Nanobody designs against a Kangiella nuclear transport factor 2 family protein

Target sequence: MSKTELSELKLNQLTPEQRLKITQDIVDDLVRALNVGNYSLVWRYFSDEFTKTMGAAEFSSLHQKVTNQYQKLRVQEQTSSRLKDGNLFEQWLISTDSSQTLSLSLELTAVKEFLVIENLSLDKA

Starting nanobody, numbered sequentially: DVQLQESGGGLVQAGGSLRLSCAASGSILGFLVVGWWRQAPGKEREFVARIIHRHVITLADSVKGRFTISIDSAENTLALQMNRLKPEDTAVYYCFAAIRRRYWGQGTQVTVSS

All structures and outcomes here were computed rather than measured, and real binding may differ.

Design 1 made the changes R54K/V56F in the binder's CDR2. Arg54 had formed a salt bridge with target Asp29 while lying near the like-charged Arg44, and Val56 had rested on target Leu14, Gln18 and Ile22. The variant was predicted to bind about as tightly as the start, which remained the working design. Lys54 paired with target Asp25 instead, and Phe56 reached target Leu9 and Gln13 but left Ile22, apparently trading contacts for equivalent ones.

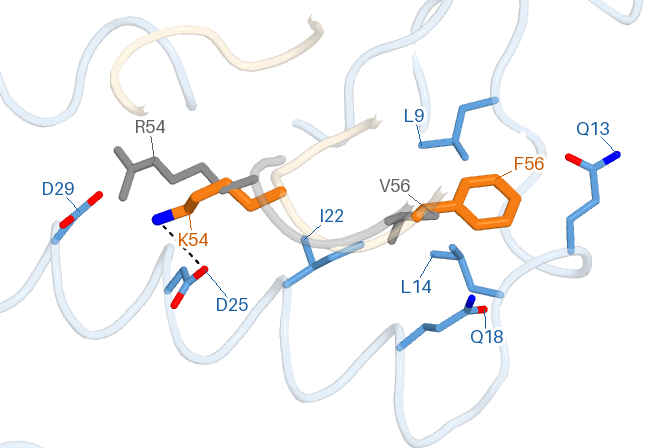
R54K/V56F near target Leu14, Gln18, Asp25 and Asp29, with old side chains gray, new ones orange and target residues blue. The close-ups each come from a single predicted structure, whose polar contacts are dashed; the discussion ignores those that don't recur across predictions.

Design 2 tried V33L/R100V. In CDR1, Val33 had touched target Glu113 and Phe114. In CDR3, Arg100 had lain against target Trp43, hydrogen-bonded to the Phe46 backbone and paired with Asp48. With these changes, predicted affinity fell. The binder could not be placed reliably, but valine can supply neither of arginine's polar interactions, a plausible cause.

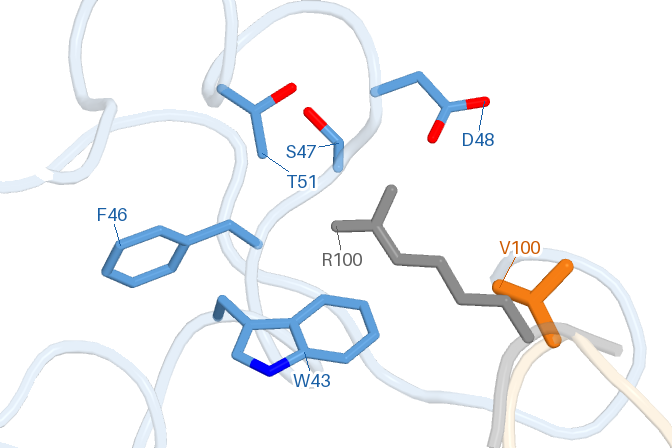
R100V beside target Trp43, Phe46 and Asp48.

Design 3 tested R54Y/I99F, replacing the partner of target Asp29 and a CDR3 isoleucine that touched target Trp43 and Arg44. It was modelled as about as tight a binder as the working design and was not kept. Tyr54 found no stable partner, and Phe99 retained only Arg44. The salt bridge at binder position 54 thus seemed dispensable.

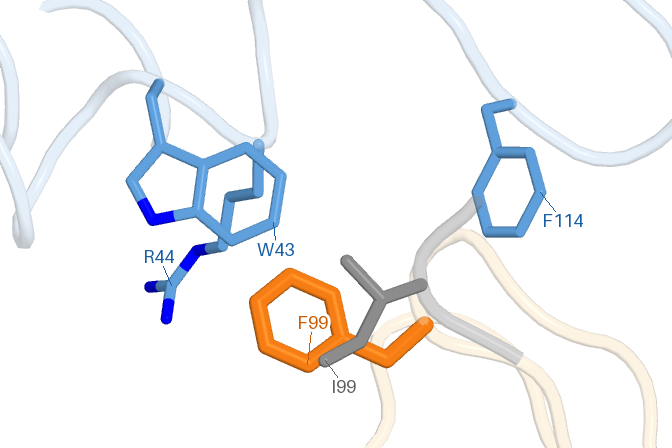
I99F beside target Trp43, Arg44 and Phe114.

Design 4 combined I52R/V56L/R100Q. In CDR2, Ile52 had grazed target Leu9 and Glu113, and Val56 had covered the target's Leu14 patch, while Arg100 had held target Asp48. These changes made the predicted binding worse, and no dependable pose emerged. Glutamine lacks the charge to pair with Asp48, though either other change could have contributed.

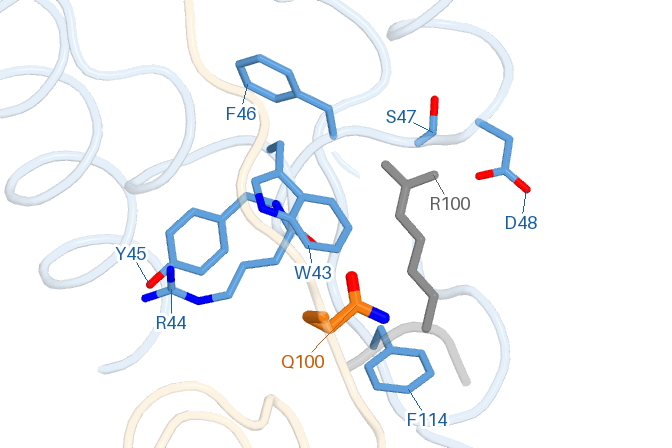
R100Q laid onto the earlier design's pose, near target Trp43, Phe46 and Asp48.

Design 5 introduced R54E/A98K, where Arg54 had paired with target Asp29 and CDR3's Ala98 had sat against target Phe114. With both present, the modelled hold loosened and the pose became uncertain. Glutamate may have been repelled by target Asp25 and Asp29, and lysine may have been too long for the space beside Phe114.

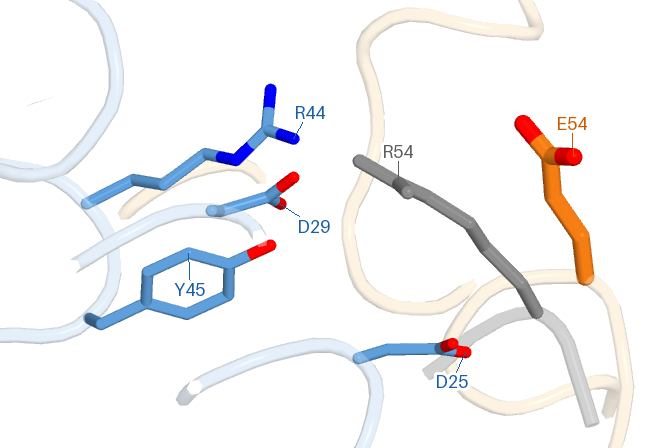
R54E among target Asp25, Asp29, Arg44 and Tyr45.

Design 6 carried A98S/R102W. Ala98 had contacted target Phe114, and CDR3's Arg102 had formed a salt bridge with target Glu113, close to the like-charged Lys112. Once these were in the sequence, expected affinity was essentially unchanged, so the start stayed in place. Ser98 only brushed Phe114, while Trp102 lay against Glu113, perhaps replacing charge attraction with surface contact.

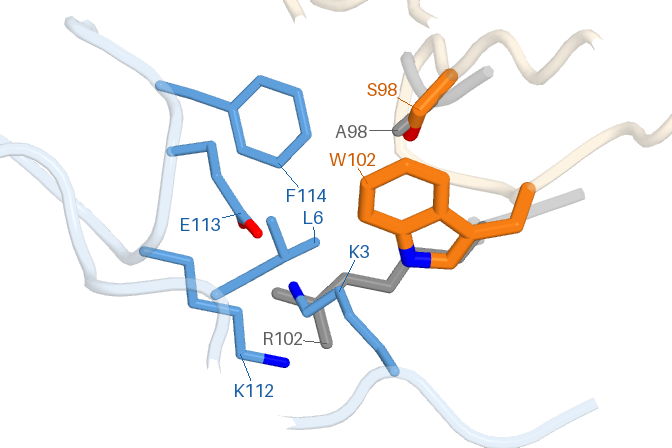
A98S/R102W near target Lys112, Glu113 and Phe114.

Design 7 made H55D/R102Y. CDR2's His55 had touched target Lys21 and hydrogen-bonded to Asp25, and Arg102 had paired with target Glu113. The variant was predicted to bind more loosely, with no trustworthy pose. Since another aromatic residue had been tolerated at 102, suspicion fell on placing an aspartate against target Asp25.

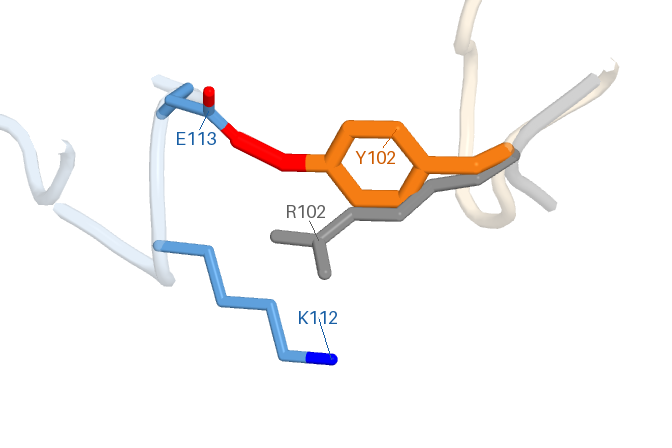
R102Y beside target Lys112 and Glu113.

Design 8 tried G30D/R50K. CDR1's Gly30 had skimmed target Arg44, and CDR2's Arg50 had hydrogen-bonded to the backbone of target Ser7. Computed affinity stayed about where it was, and neither change was kept. Asp30 made a backbone hydrogen bond to Arg44 while Lys50 nearly lost Ser7, so gain and loss may have cancelled.

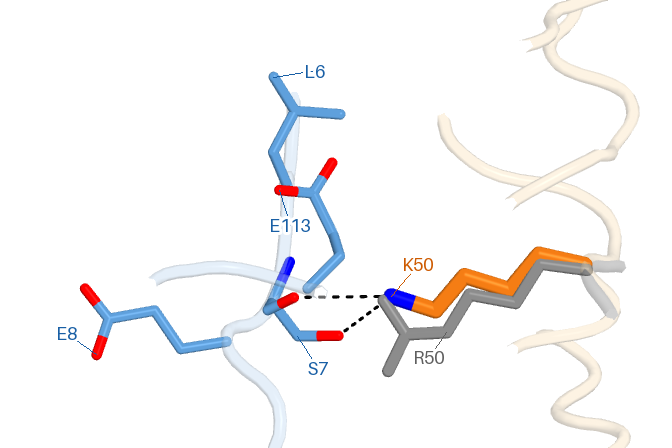
R50K near target Leu6, Ser7 and Glu8.

Design 9 tested L32S/V33A/R102L. CDR1's Leu32 had nestled against target Arg44, Tyr45 and Phe114, Val33 against Glu113 and Phe114, and Arg102 had bridged to Glu113. The result was a looser predicted binder whose placement was unresolved. A small polar serine would probably leave the target's aromatic patch uncovered, and a salt bridge was removed too.

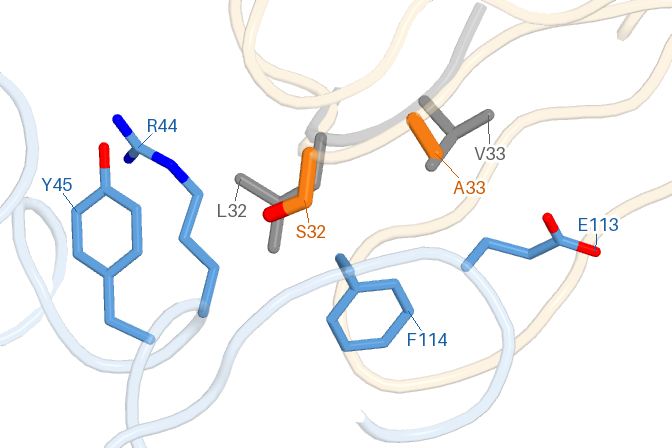
L32S/V33A near target Arg44, Tyr45, Glu113 and Phe114.

Design 10 combined V33A/F96Y. Val33 had touched target Glu113 and Phe114, while CDR3's Phe96 had scarcely reached Glu113. The pair improved predicted binding, and this became the working design. Ala33 kept contact with Glu113, and Tyr96 both leaned on it and hydrogen-bonded to it. The added hydroxyl was a likely contributor, although the changes were not separated.

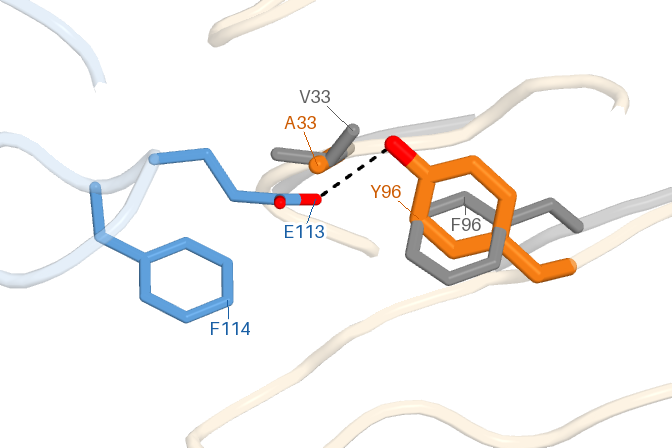
V33A/F96Y beside target Glu113 and Phe114.

Design 11 introduced I52F/V56P/Y96L. Ile52 had touched target Leu9, Val56 had covered target Leu14, Gln18 and Ile22, and Tyr96 had bonded to target Glu113. The modelled hold loosened sharply, leaving no reliable pose. Leucine cannot make that hydrogen bond, and proline or the bulky phenylalanine may have distorted CDR2.

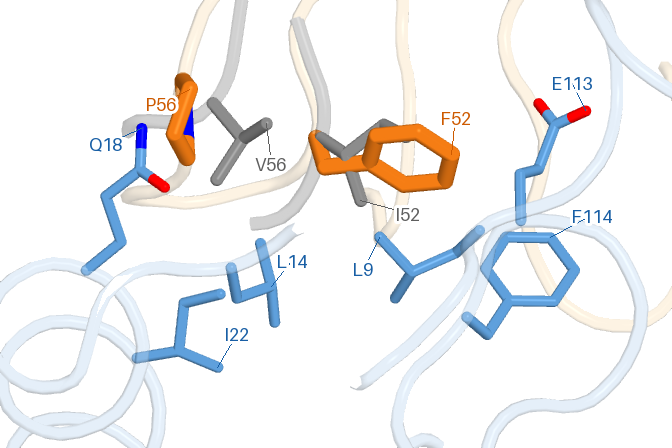
I52F/V56P laid onto the earlier design's pose, near target Leu9, Leu14, Gln18 and Ile22.

Design 12 carried R100Y/R102K, replacing the arginines paired with target Asp48 and Glu113. Arg100 had also bonded to the backbone of target Trp43 and Phe46. Once these changes were in, expected affinity was much lower, and the binder had no settled position. Tyrosine probably could not imitate arginine's combination of positive charge and several hydrogen-bond donors.

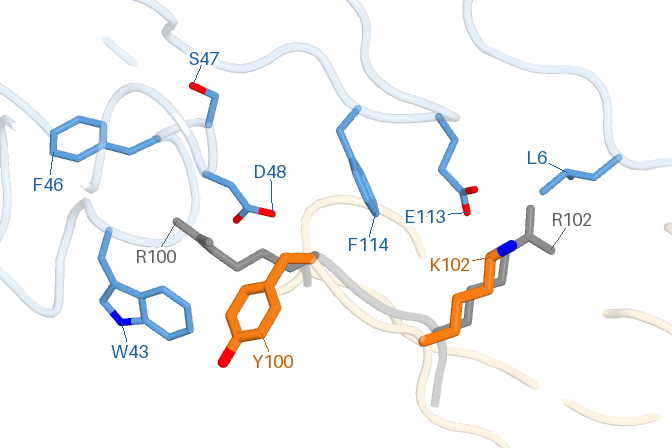
R100Y/R102K near target Trp43, Phe46, Asp48 and Glu113.

Design 13 made G30D/A98G. In the working design, Gly30 had a backbone hydrogen bond to target Arg44, and Ala98 touched target Phe114. The variant was predicted to bind more tightly and was carried forward. Both new residues only grazed those partners, but binder Ala33 gained target Phe114 and framework Trp37 gained target Ser7. Glycine may have let the binder settle differently; the direct contacts did not explain the improvement.

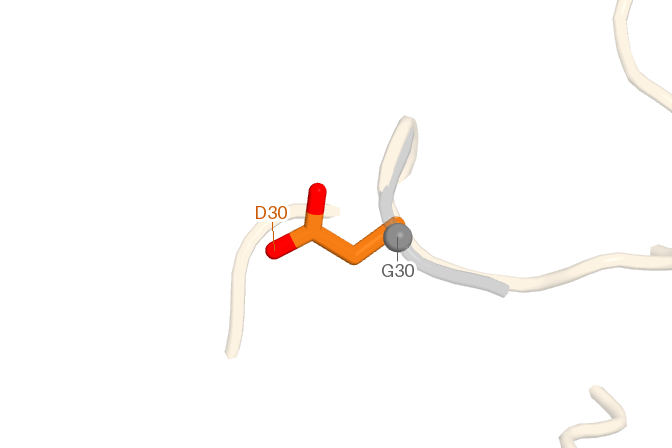
G30D, with no target residue close enough to draw.

Design 14 tried I52L/R54K/I99M. Ile52 had contacted target Leu9 and Glu113, Arg54 had by now paired with target Asp25, and Ile99 had touched target Trp43 and Arg44. With these changes, computed affinity rose, and all were kept. Leu52 and Lys54 preserved the same partners, and Met99 retained only Arg44, so the contacts offered no clear reason.

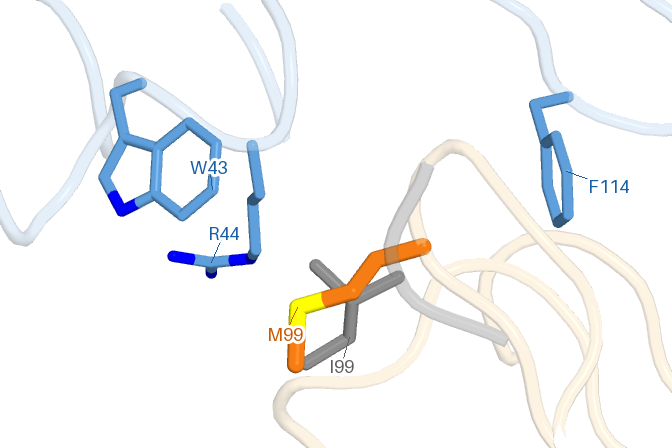
I99M beside target Trp43, Arg44 and Phe114.

Design 15 tested L32I/V56L/Y96L. Leu32 had sat on target Arg44, Tyr45 and Phe114, Val56 on the Leu14 patch, and Tyr96 had only brushed Glu113 in this model. It came out as a looser predicted binder than the working design. The new residues kept the same neighbors, but binder Lys54 lost its salt bridge with target Asp25. Altered side-chain shapes may have shifted the loops.

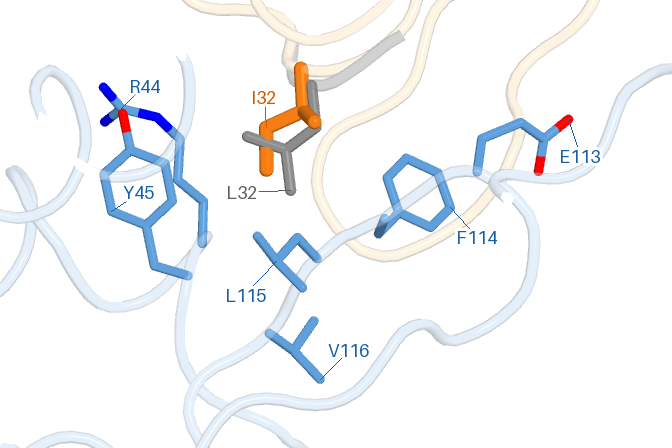
L32I near target Arg44, Tyr45 and Phe114.

Design 16 combined D30N/G98M/R102K. Asp30 had a backbone hydrogen bond to target Arg44, Gly98 had skimmed target Phe114, and Arg102 had paired with target Glu113. The changes made predicted binding far worse. Asn30 kept its bond and Met98 pressed on Phe114, but Lys102 lost steady contact. The missing salt bridge or crowding at 98 could have been responsible.

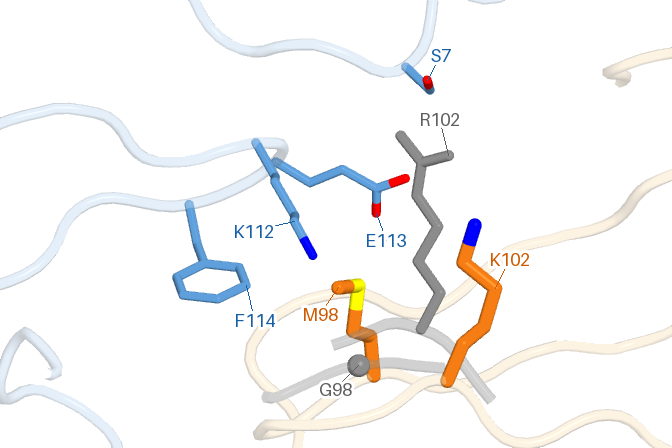
G98M/R102K near target Lys112, Glu113 and Phe114.

Design 17 introduced T58E/R101G. CDR2's Thr58 had no lasting target contact, and CDR3's Arg101 had just reached target Phe114. With both present, the modelled hold tightened, giving a new working design. Neither new residue added contacts, but framework Glu46 met target Lys3, and binder Arg50 gained a hydrogen bond to target Ser7. The effect was presumably indirect, through loop flexibility or reduced positive charge.

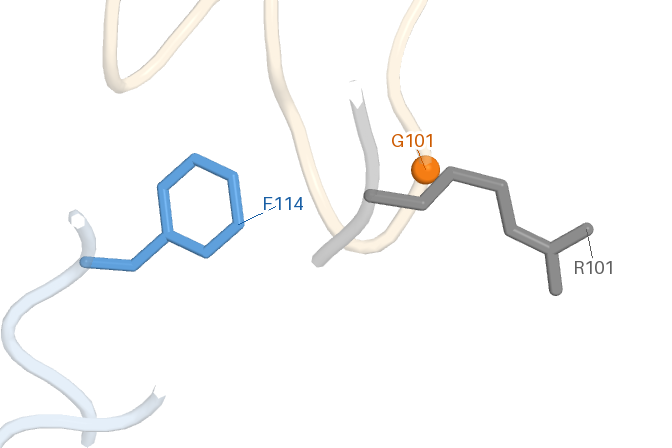
R101G beside target Phe114.

Design 18 carried Y96D/R102K. Tyr96 had touched target Leu6 and hydrogen-bonded to Glu113, while Arg102 had lain against target Leu6 and Lys112 and paired with Glu113. With these in the sequence, expected affinity was much lower. Lys102 kept the salt bridge, but both positions lost Leu6, and Asp96 put a negative charge beside Glu113, probably repelling it.

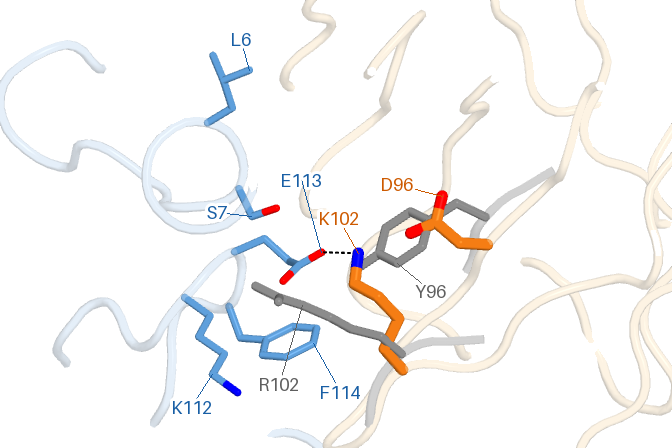
Y96D/R102K near target Leu6, Lys112 and Glu113.

Design 19 made Y96F/M99V. Tyr96 had engaged target Leu6 and Glu113, and Met99 had rested on target Arg44. The variant was predicted to bind far more loosely. Phe96 kept Leu6 and Val99 kept Arg44, but the hydrogen bond to Glu113 vanished, as did binder Glu46's contact with target Lys3. This again suggested that the tyrosine hydroxyl mattered, though valine may have shared the cost.

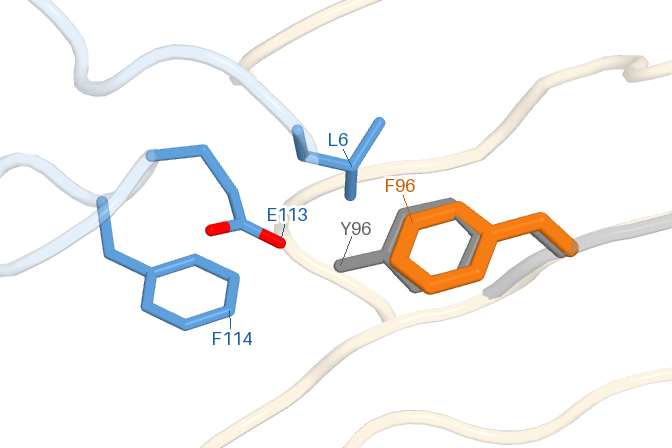
Y96F near target Leu6, Glu113 and Phe114.

Design 17 was the best overall, with a confidently modelled interface and far better predicted binding than the start. It carried G30D/V33A/I52L/R54K/T58E/F96Y/A98G/I99M/R101G.

Final sequence: DVQLQESGGGLVQAGGSLRLSCAASGSILDFLAVGWWRQAPGKEREFVARILHKHVIELADSVKGRFTISIDSAENTLALQMNRLKPEDTAVYYCYAGMRGRYWGQGTQVTVSS

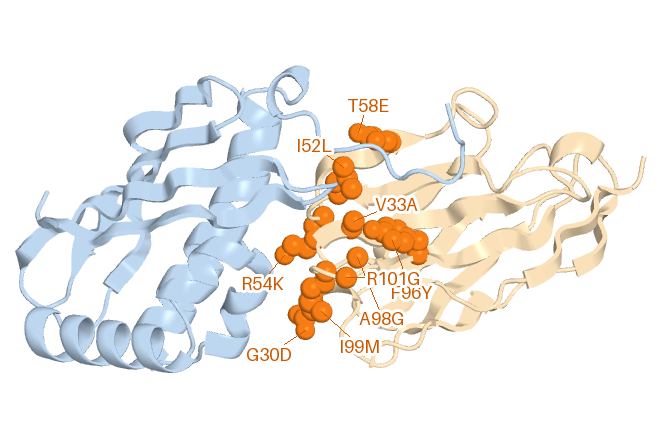
The whole final complex, with the target pale blue, the binder pale orange and side chains that differ from the start as orange spheres.

Because changes always came in groups, individual preferences remained inferences. The predictions favored a binder with Arg100 facing target Asp48 and the nearby backbone, and with Tyr96 and Arg102 engaging target Glu113 and Leu6. They favored Leu32 on target Tyr45 and Phe114, Val56 on target Leu14 and Gln18, and His55 and Lys54 as hydrogen-bonding and charged partners for target Asp25. Small residues suited binder positions 33 and 98, beside target Phe114. The final model also placed binder His53 against target Ile22 and Leu115, Arg50 at target Ser7, and Met99 on target Arg44.

The predictions disfavored designs with acidic residues at binder positions 54, 55 or 96, which face target carboxylates, or with long side chains at 98. Every design that replaced Arg100, Tyr96 or Leu32, or put lysine at 102, had weaker predicted binding, so even conservative swaps there called for caution.